# Editing a minibinder for a velvet domain-containing protein

The target is a velvet domain-containing protein from Coleophoma.

Target sequence: MLGLAVQPPVRARPGMALYPPPVATLSSNVDMFDELSRIWVVATLVQHNGDVVADRVTGSLSDSAHPMPRALSTHREQAYFCFPNLVIRCPGTYRLRITMMRMDNASHTASPVRVEEQVETVTITVADVECRQPKMTSAERSYLRALRSDGLNIPSPS

Starting minibinder: KKKKKKSQSILEFLFEMADEAIRKLKKNDPKRYEAYEEYKKKKKKKDDDDDDDDKKIFKPMRAFNKKLVELFNELIQEYFPQNQ

Modelled complex:
């Protein structure tokens, strides 16, 4: 099951990387060894009307599945995906739609890729003004700390 | 008739970009593409192989998947050029 452990900020400025970075997670009862080898996620920027505006976001829009580090090892979340350098270029009101893709090994004649799940983030209001935003929850802060300790290069705030 | 934006779901676009990324990987990095072909052969067999063999297949396949994701991201960026 695809979920979000860290939400993007509800307010952002154009041209600045989203912080905190969104972190998606995968909870599964199946053997993650096989899943890790053939799944990935992609983030697309969408407006409230559902229109995809992919030309308004830059950065690494895809991530492969990473094994959950021991500090975060729960029997429910077995992999994570992180988007540490997303930048939204234009003012507006958006959500990120996270789509889980899976490589199908069965056939070459059809598309070898299947979509398994989609989730959407909280709404991100992008404006060219400084803004206060709620602090990350302590759970989100702990999540990012654990990922940094595992070697994930996530920029610090400020 | 000119292009319409009907029925072009984001999913169809993502499938097309994934398929192109796979084709590019086959052309530009055939050694890594071989890992994907070896993985497909193993999944077709029900043979009960050694535990080490499974890890030998999944590690290269995961590396293939990581490279595929990099190409996929580049293709999306090229389709919607950010720098004009």
């Amino acid at each position: 099951m695809l979920g979000l452990a860290v939400q993007p900020p509800v307010r952002a400025r154009p041209g600045m990387a989203l912080y905190p970075p969104p972190v998606a997670t995968l909870s599964s009862n199946v053997d993650m060894f096989d899943e890790l080898s053939r799944i990935w996620v992609v983030a697309t920027l969408v407006q409230h009307n559902g229109d995809v505006v992919a030309d308004r976001v830059t950065g690494s829009l895809s991530d492969s599945a990473h094994p959950m580090p021991r500090a975060l090892s729960t029997h429910r979340e077995q992999a994570y995906f992180c988007f540490p350098n997303l930048v939204i270029r234009c003012p507006g009101t958006y959500r990120l739609r996270i789509t889980m893709m899976r490589m199908d090994n069965a056939s070459h004649t059809a598309s070898p890729v299947r979509v398994e799940e989609q989730v959407e983030t909280v709404t991100i209001t992008v404006a060219d003004v400084e803004c206060r935003q709620p602090k990350m929850t302590s759970a989100e802060r702990s999540y990012l700390r654990a990922l940094r300790s595992d070697g994930l290069n996530i920029p610090s705030p400020s | 008739k000119k292009k319409k934006k009907k029925s072009q779901s984001i999913l169809e676009f993502l499938f097309e970009m994934a398929d192109e990324a796979i084709r590019k990987l086959k052309k530009n990095d055939p050694k890594r593409y071989e890992a994907y072909e070896e993985y497909k052969k193993k999944k077709k067999k029900k043979d009960d192989d050694d535990d080490d063999d499974d890890k030998k297949i999944f590690k290269p396949m995961r590396a293939f998947n990581k490279k595929l994701v990099e190409l996929f991201n580049e293709l999306i960026q090229e389709y919607f050029p950010q720098n004009q």

Every structure and outcome described here was computed, not measured, so experiments might show different binding effects.

1. The first mutant was S7Q/Q77N/F80L, with Ser7 in the binder's helix 1, Gln77 in helix 3 and Phe80 in the loop after it. It was predicted to bind better than the start, and all three edits were carried forward. Asn77 kept the side-chain hydrogen bond that Gln77 had made to the backbone of target Gly59. Leu80 still rested against target Ala54 but gave up Phe80's contact with Asp55, while residue 7 had no steady target contact before or after. Leucine may simply be large enough for the small surface at Ala54. Some contacts in helix 1 were lost, so the contacts alone do not explain the gain.

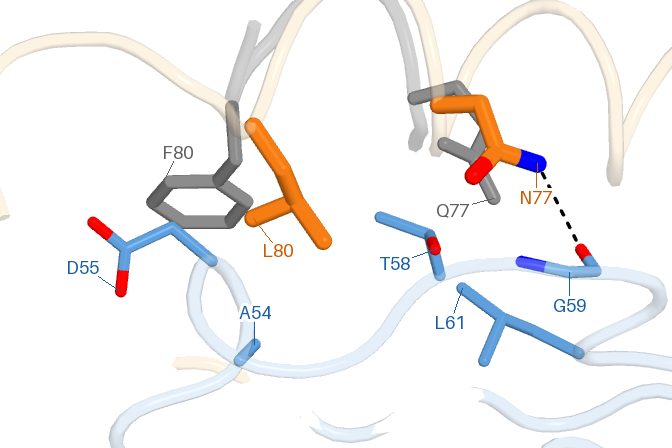
Close-up of F80L and Q77N near target residues Ala54, Asp55, Thr58, Gly59 and Leu61, with old side chains in gray, new ones in orange and the target in blue. These views use one predicted model apiece and draw its polar contacts as dashes; the text follows the consensus of the predictions, so the two can differ.

2. The next mutant, R62E/F64Y/Q84M, changed two helix 3 residues and the binder's last residue. Predicted binding was greatly reduced, and the working design stayed as it was. Arg62 had lain against target Ser37 and hydrogen-bonded through its side chain to the backbone of Ala65; Phe64 had touched Met103, and Gln84 nothing steadily. The model could not place the mutant reliably, so its new contacts cannot be read. A likely contributor is R62E, which swaps a long positive side chain for a shorter negative one, but the three edits were not separated.

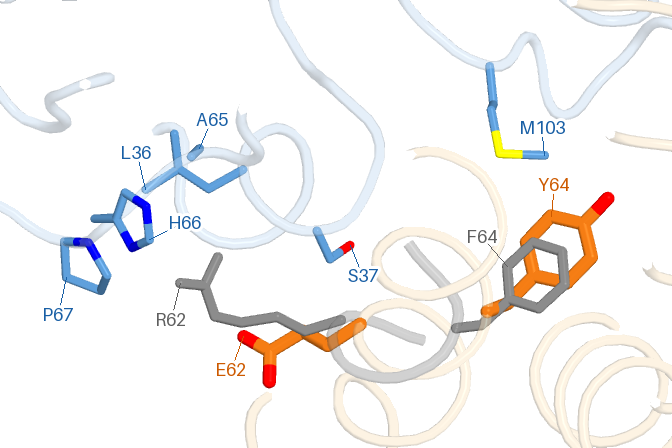
Close-up of R62E and F64Y, laid onto the earlier design's pose, near target residues Leu36, Ser37, Ala65, His66, Pro67 and Met103.

3. K5M/K40L/F64V altered the N-terminal loop, helix 2 and helix 3. The modelled interaction got stronger, and these edits joined the working design. Lys40 had only hovered near target Asn105, whereas Leu40 settled against Arg38, Met103 and Asn105, and its backbone hydrogen-bonded to Arg38. Val64 lost Phe64's contact with Met103, and residue 5 remained without a steady contact. Elsewhere, binder Ile22 reached Met103, and the side chains of Tyr36 and Tyr39 bonded to the backbones of Ser37 and Asp34. Leucine probably suits the nonpolar side chain of Met103 better than charged lysine does.

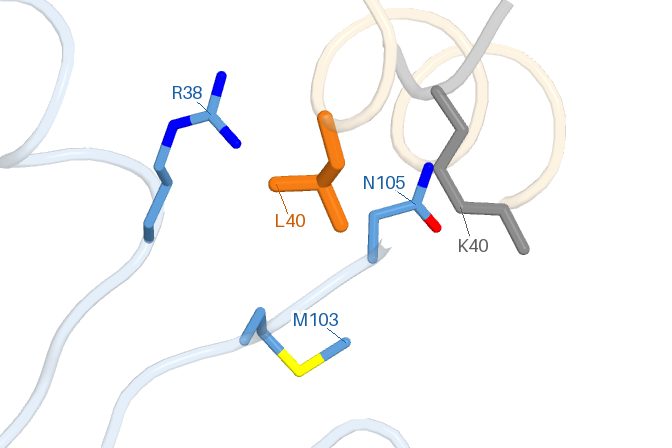
Close-up of K40L near target residues Arg38, Met103 and Asn105.

4. K43L/F72L/N73A combined a loop edit with two neighboring edits in helix 3. It was predicted to bind far worse and was set aside. Phe72 had covered target Trp40, Val42 and Ser62. The side chain of Asn73 had hydrogen-bonded to the backbones of Leu61 and Ser62 and to the side chain of Ser62, while Lys43 had no steady contact. No trustworthy arrangement emerged for the mutant. Alanine cannot make asparagine's side-chain hydrogen bonds, which may account for part of the loss, though F72L came with it.

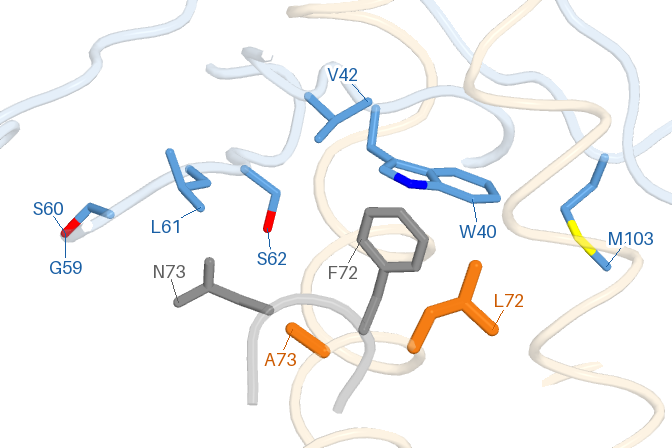
Close-up of N73A and F72L, laid onto the earlier design's pose, near target residues Trp40, Val42, Gly59, Ser60, Leu61, Ser62 and Met103.

5. In Y36G/K41P/R62K, two edits fell in helix 2 and one in helix 3. The combination was predicted to be strongly deleterious, leaving the working design unchanged. Tyr36 had touched target Met103 and hydrogen-bonded through its side chain to the backbone of Ser37. Arg62 had lain against Ser37, with a hydrogen bond from its own backbone, and Lys41 had sat loosely near Asn105. The predicted complex was too uncertain to show what replaced these contacts. Glycine and proline both tend to disrupt helices, so helix 2 itself may have suffered; R62K, which keeps the positive charge, cannot be judged separately.

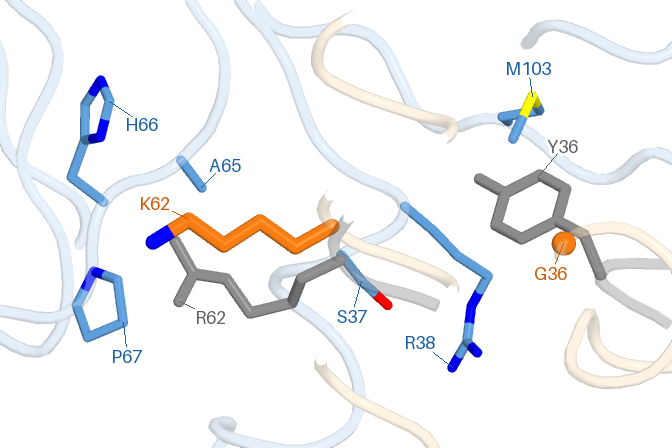
Close-up of R62K and Y36G near target residues Ser37, Arg38, Ala65, His66, Pro67 and Met103.

6. L14F/F15L/M61A exchanged the side chains at two adjacent helix 1 positions and trimmed one in helix 3. This mutant was predicted to be beneficial, and its edits were kept. Phe14 held Leu14's contact with target Val42 and added Met101. Leu15 kept Met101, Val113 and Arg114 but let go of Val115, which binder Leu11 now touched. Ala61 stayed loosely beside Ser37, as Met61 had. Gln7 gained a hydrogen bond to Gln118, while Tyr39 lost its bonds to Asp34 and Arg38. The larger aromatic ring at position 14 may bridge the nonpolar strand residues better.

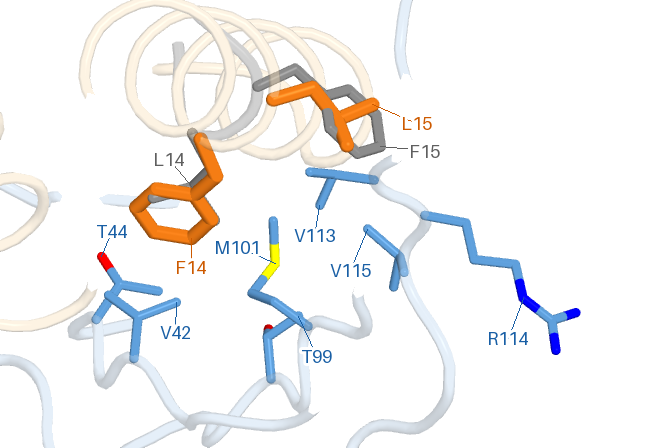
Close-up of F15L and L14F near target residues Val42, Thr44, Thr99, Met101, Val113, Arg114 and Val115.

7. A18G/I22M/L68R touched helix 1 twice and helix 3 once. Predicted binding was sharply reduced, so none of the edits was retained. Ala18 had met target Trp40 and Val113, Ile22 had met Met103 and Pro112, and Leu68 had sat against Trp40 and Met103. The mutant had no dependable pose from which to read replacements. The most obvious mismatch is L68R, which brings a positive charge to a nonpolar contact, but the other two edits may have contributed.

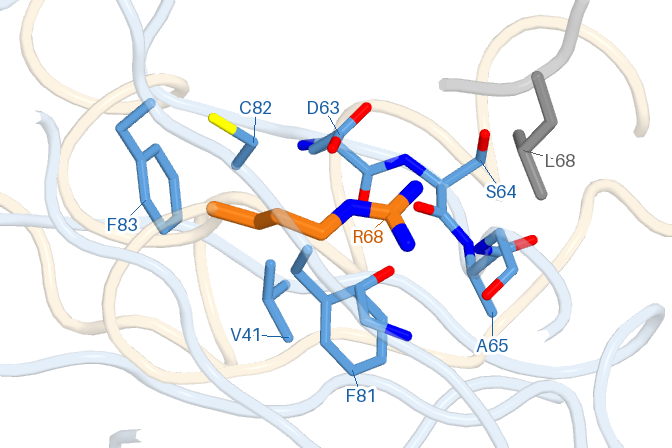
Close-up of L68R, laid onto the earlier design's pose, near target residues Val41, Asp63, Ser64, Ala65, His66, Tyr80, Phe81, Cys82 and Phe83.

8. L11E/N65H/N73D placed one edit in helix 1 and two in helix 3. It was predicted to be neutral, and the working design was not replaced. Glu11 still lay against target Val115. His65 preserved the side-chain hydrogen bonds to the backbones of Ser37 and Ile39 and spread its contact from Ser37 to Arg38, Ile39 and Trp40. Asp73 kept its predecessor's bonds to Leu61 and Ser62 and added one to the backbone of Ser62. The preserved polar contacts fit an even result, although the added ones brought no predicted gain.

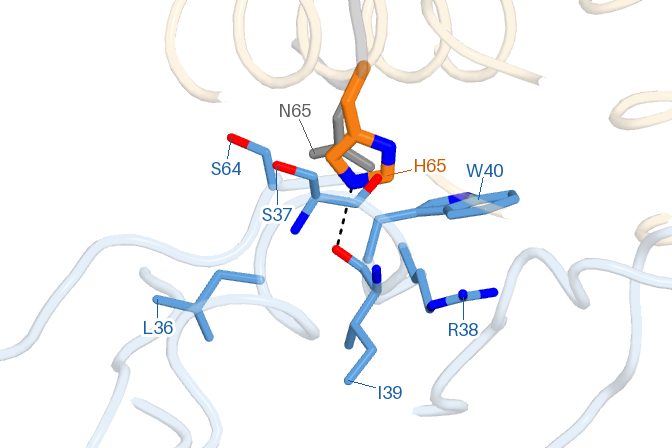
Close-up of N65H near target residues Leu36, Ser37, Arg38, Ile39, Trp40 and Ser64.

9. L11E/E37I/N73D repeated two of those edits and added one in helix 2. Predicted binding was essentially unchanged, and nothing was carried forward. Glu11 again touched target Val115 and also hydrogen-bonded to Gln118. Ile37 moved from the edge of Asn105 to the edge of Met103, a loose contact either way. Asp73 once more held Leu61 and Ser62. Aspartate, like asparagine, can hydrogen-bond here, which probably explains why the exchange was tolerated.

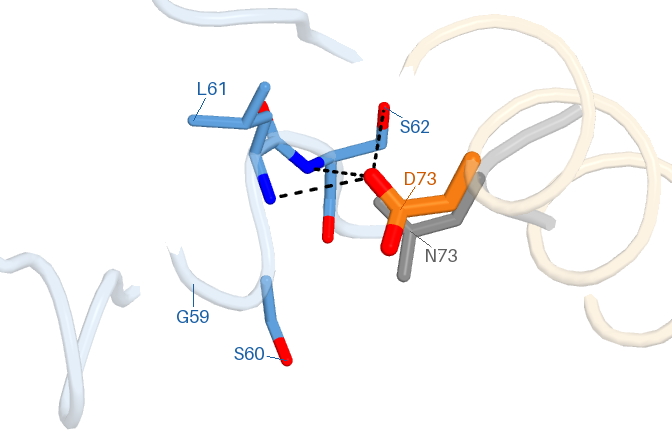
Close-up of N73D near target residues Gly59, Ser60, Leu61 and Ser62.

10. K4I/D19L/N65H spanned the N-terminal loop, helix 1 and helix 3. The modelled interaction was about as strong as before, so the working design stood. Ile4 rested on target Asp51, where Lys4 had ranged loosely over Gln47, Asp51, Val52 and Val53. Leu19 gave up Asp19's hydrogen bond to Ser111 and lay against Pro112 instead. His65 again kept both backbone bonds and its broader contact. At position 19, a nonpolar contact may have offset the lost polar one.

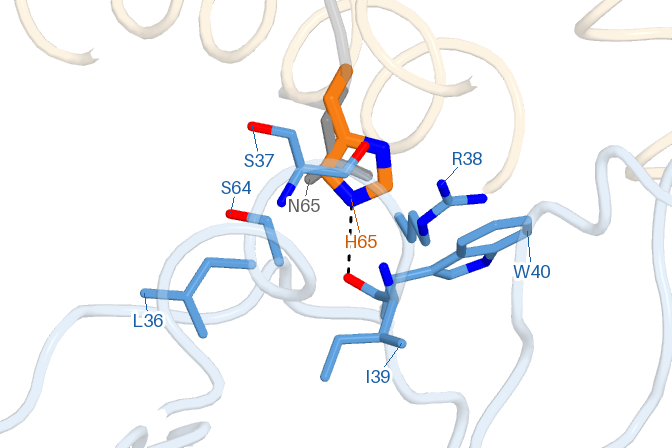
Close-up of N65H near target residues Leu36, Ser37, Arg38, Ile39, Trp40 and Ser64.

11. K4Q/N65Q/N77D edited the same loop and two helix 3 positions. It was predicted to weaken binding severely and was rejected. Gln65 still touched target Ser37 and bonded to the backbone of Ile39, but lost the bond to the backbone of Ser37. Gln4 had no steady contact, and Asp77 stayed only loosely near Gly59. Elsewhere, binder Met5 lost Val52, Leu15 lost Met101 and Leu68 lost Met103. Gln65's longer side chain may fit less well, but most of the interface remained, and these contacts do not fully explain so large a drop.

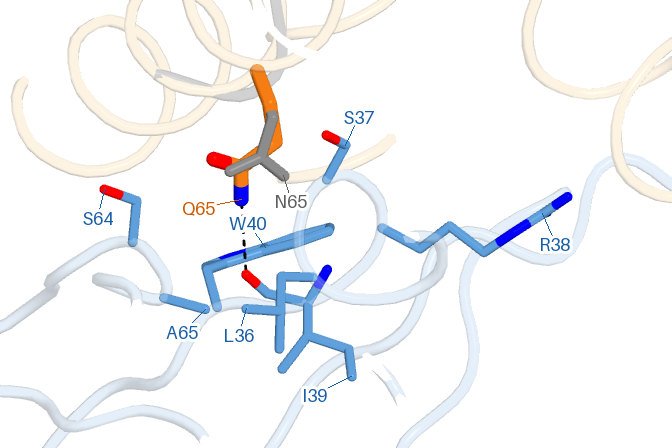
Close-up of N65Q near target residues Leu36, Ser37, Arg38, Ile39, Trp40, Ser64 and Ala65.

12. L11V/L68W/V69L altered one residue in helix 1 and two neighbors in helix 3. The mutant was predicted to bind much worse, and the working design remained. Leu11 had touched target Val115, Leu68 had covered Trp40 and Met103, and Val69 had lain against Trp40, Ser62, Asp63 and Ser64. The model gave no reliable view of the new side chains. All three edits stayed nonpolar, so size is the likelier issue: Trp68 and Leu69 both add bulk beside Trp40.

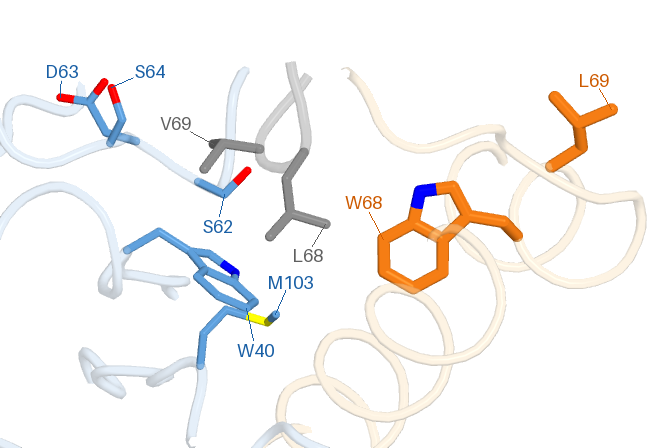
Close-up of V69L and L68W, laid onto the earlier design's pose, near target residues Trp40, Ser62, Asp63, Ser64 and Met103.

13. K4D/N65H/V69N joined a loop edit to two in helix 3. Predicted binding fell steeply, and no edit was adopted. Lys4 had hovered near target Asp51 and its neighbors, Asn65 had bonded to the backbones of Ser37 and Ile39, and Val69 had sat against Trp40 and the Ser62 to Ser64 stretch. The mutant's own contacts could not be resolved. Since N65H had twice appeared in neutral mutants, suspicion shifts to the other two; Asn69 would put a polar group against Trp40.

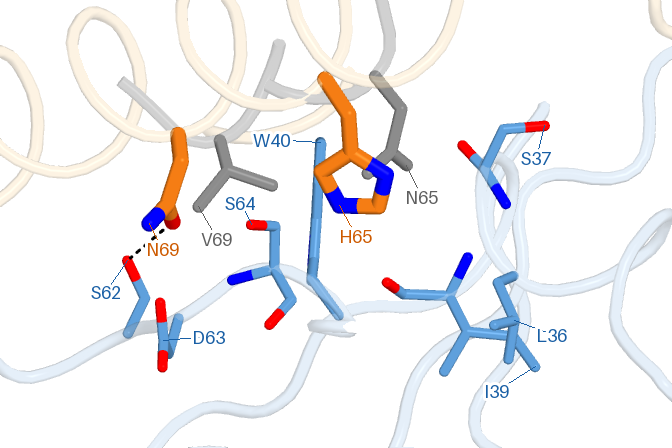
Close-up of N65H and V69N near target residues Leu36, Ser37, Ile39, Trp40, Ser62, Asp63 and Ser64.

14. L15F/D19L/N65D made two edits in helix 1 and one in helix 3. This was predicted to be markedly deleterious, and the working design was kept. Leu15 had touched target Met101, Val113 and Arg114, Asp19 had bonded to Ser111, and Asn65 had held the backbones of Ser37 and Ile39. Their replacements could not be positioned with any certainty. D19L had been tolerated in an earlier mutant, which points toward L15F or N65D. A negative charge at position 65 may suit this site less than neutral asparagine.

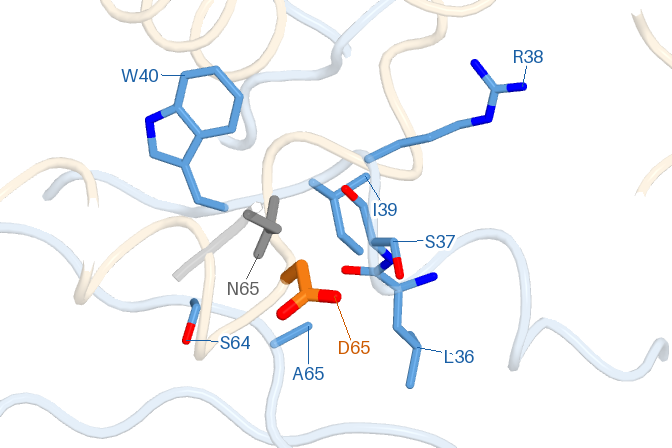
Close-up of N65D, laid onto the earlier design's pose, near target residues Leu36, Ser37, Arg38, Ile39, Trp40, Ser64 and Ala65.

15. K1P/L15I/L80A edited both terminal loops and helix 1. It was predicted to be neutral and did not displace the working design. Ile15 exchanged Leu15's contacts with target Met101, Val113 and Arg114 for one with Val115. Ala80 stayed only loosely near Ala54, and residue 1 had no steady contact in either version. Phe14 also reached Thr44. Isoleucine is as nonpolar as leucine, which may be why the shift along the strands cost little.

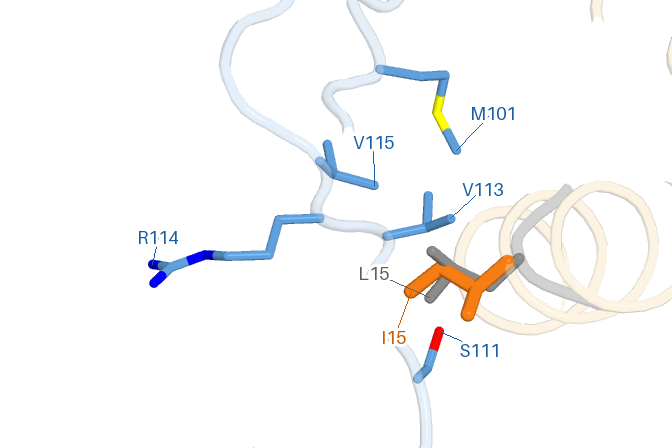
Close-up of L15I near target residues Met101, Ser111, Val113, Arg114 and Val115.

16. E37L/L68A/L80E changed helix 2, helix 3 and the C-terminal loop. The modelled interaction became far weaker, and the edits were dropped. Glu37 had only skirted target Asn105, Leu68 had covered Trp40 and Met103, and Leu80 had rested on Ala54. With the binder's placement uncertain, the new contacts are unknown. Ala68 offers much less nonpolar surface to Trp40 and Met103, a plausible cause, although L80E also put a charge where leucine had been.

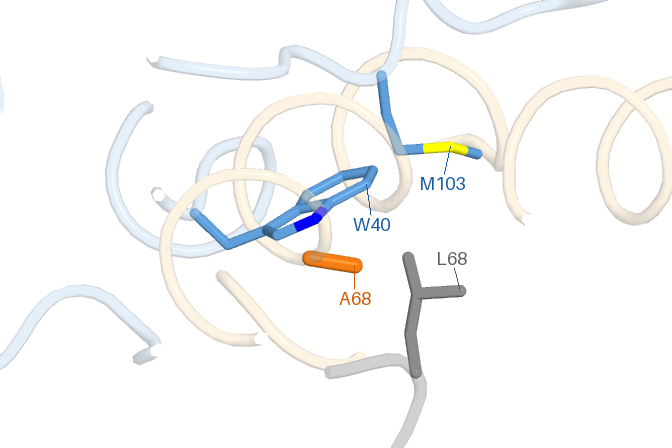
Close-up of L68A, laid onto the earlier design's pose, near target residues Trp40 and Met103.

17. M5Y/F14K/L15I changed the N-terminal loop and two adjacent helix 1 residues. It was predicted to bind far worse, so the working design was left intact. Met5 had lain against target Val52, with a hydrogen bond between the two backbones; Phe14 had touched Val42 and Met101, and Leu15 had touched Met101, Val113 and Arg114. The mutant's pose was too doubtful to interpret. L15I had been neutral in another mutant, so M5Y and F14K are the stronger suspects. Lys14 would set a positive charge against nonpolar Val42 and Met101.

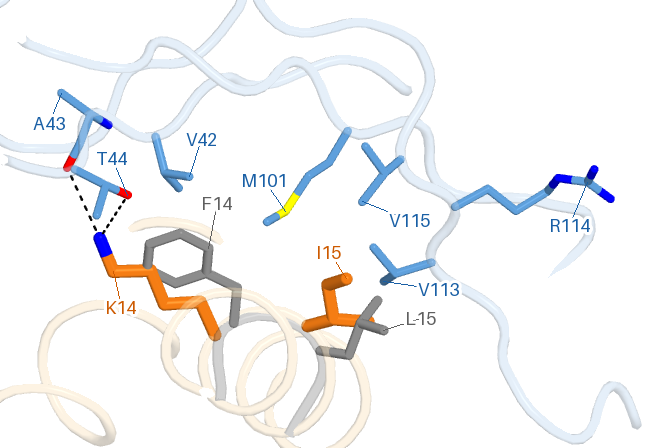
Close-up of L15I and F14K near target residues Val42, Ala43, Thr44, Met101, Val113, Arg114 and Val115.

The best design was therefore the one reached with L14F/F15L/M61A, which also carried S7Q/Q77N/F80L and K5M/K40L/F64V. It was predicted to bind far better than the start.

Final design: KKKKMKQQSILEFFLEMADEAIRKLKKNDPKRYEAYEEYLKKKKKKDDDDDDDDKKIFKPARAVNKKLVELFNELINEYLPQNQ

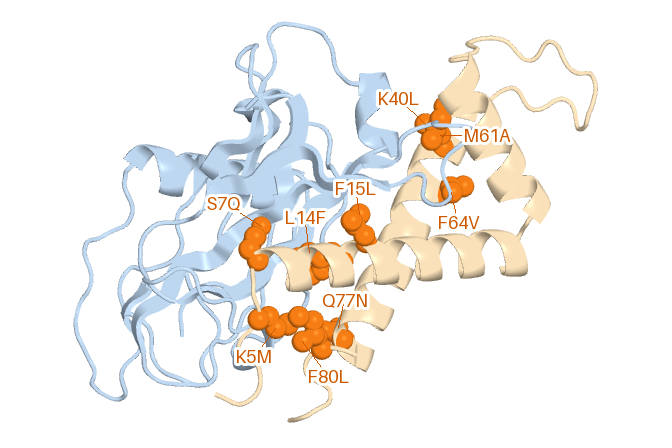
The whole final complex, with the target in pale blue, the binder in pale orange and the side chains that differ from the start shown as orange spheres.

What this target wants, according to the predictions, is a nonpolar face on the binder with a few well-placed polar side chains beside it. In helix 1, position 14 favors phenylalanine against Val42 and Met101, and lysine is best avoided. Position 15 accepts leucine or isoleucine. Position 11 is more forgiving, since glutamate was tolerated there beside Val115.

In helix 3, leucine is the safest choice at position 68, against Trp40 and Met103: arginine, tryptophan and alanine all appeared in much weaker mutants. Valine is likewise favored at 69, where neither leucine nor asparagine appeared in a successful combination. Position 65 needs a side chain that can bond to the backbones of Ser37 and Ile39. Asparagine and histidine both served, while glutamine and aspartate appeared only in failures. Position 73 favors asparagine or aspartate, facing Leu61 and Ser62, over alanine. Arginine should stay at 62, near Ser37 and Ala65.

Leucine at 40 and a modest nonpolar residue at 80 are also favored. The predictions advise against charges on the nonpolar face, added bulk beside Trp40, and glycine or proline in helix 2. Because edits were always made in groups, these preferences are inferences about single positions, not isolated effects.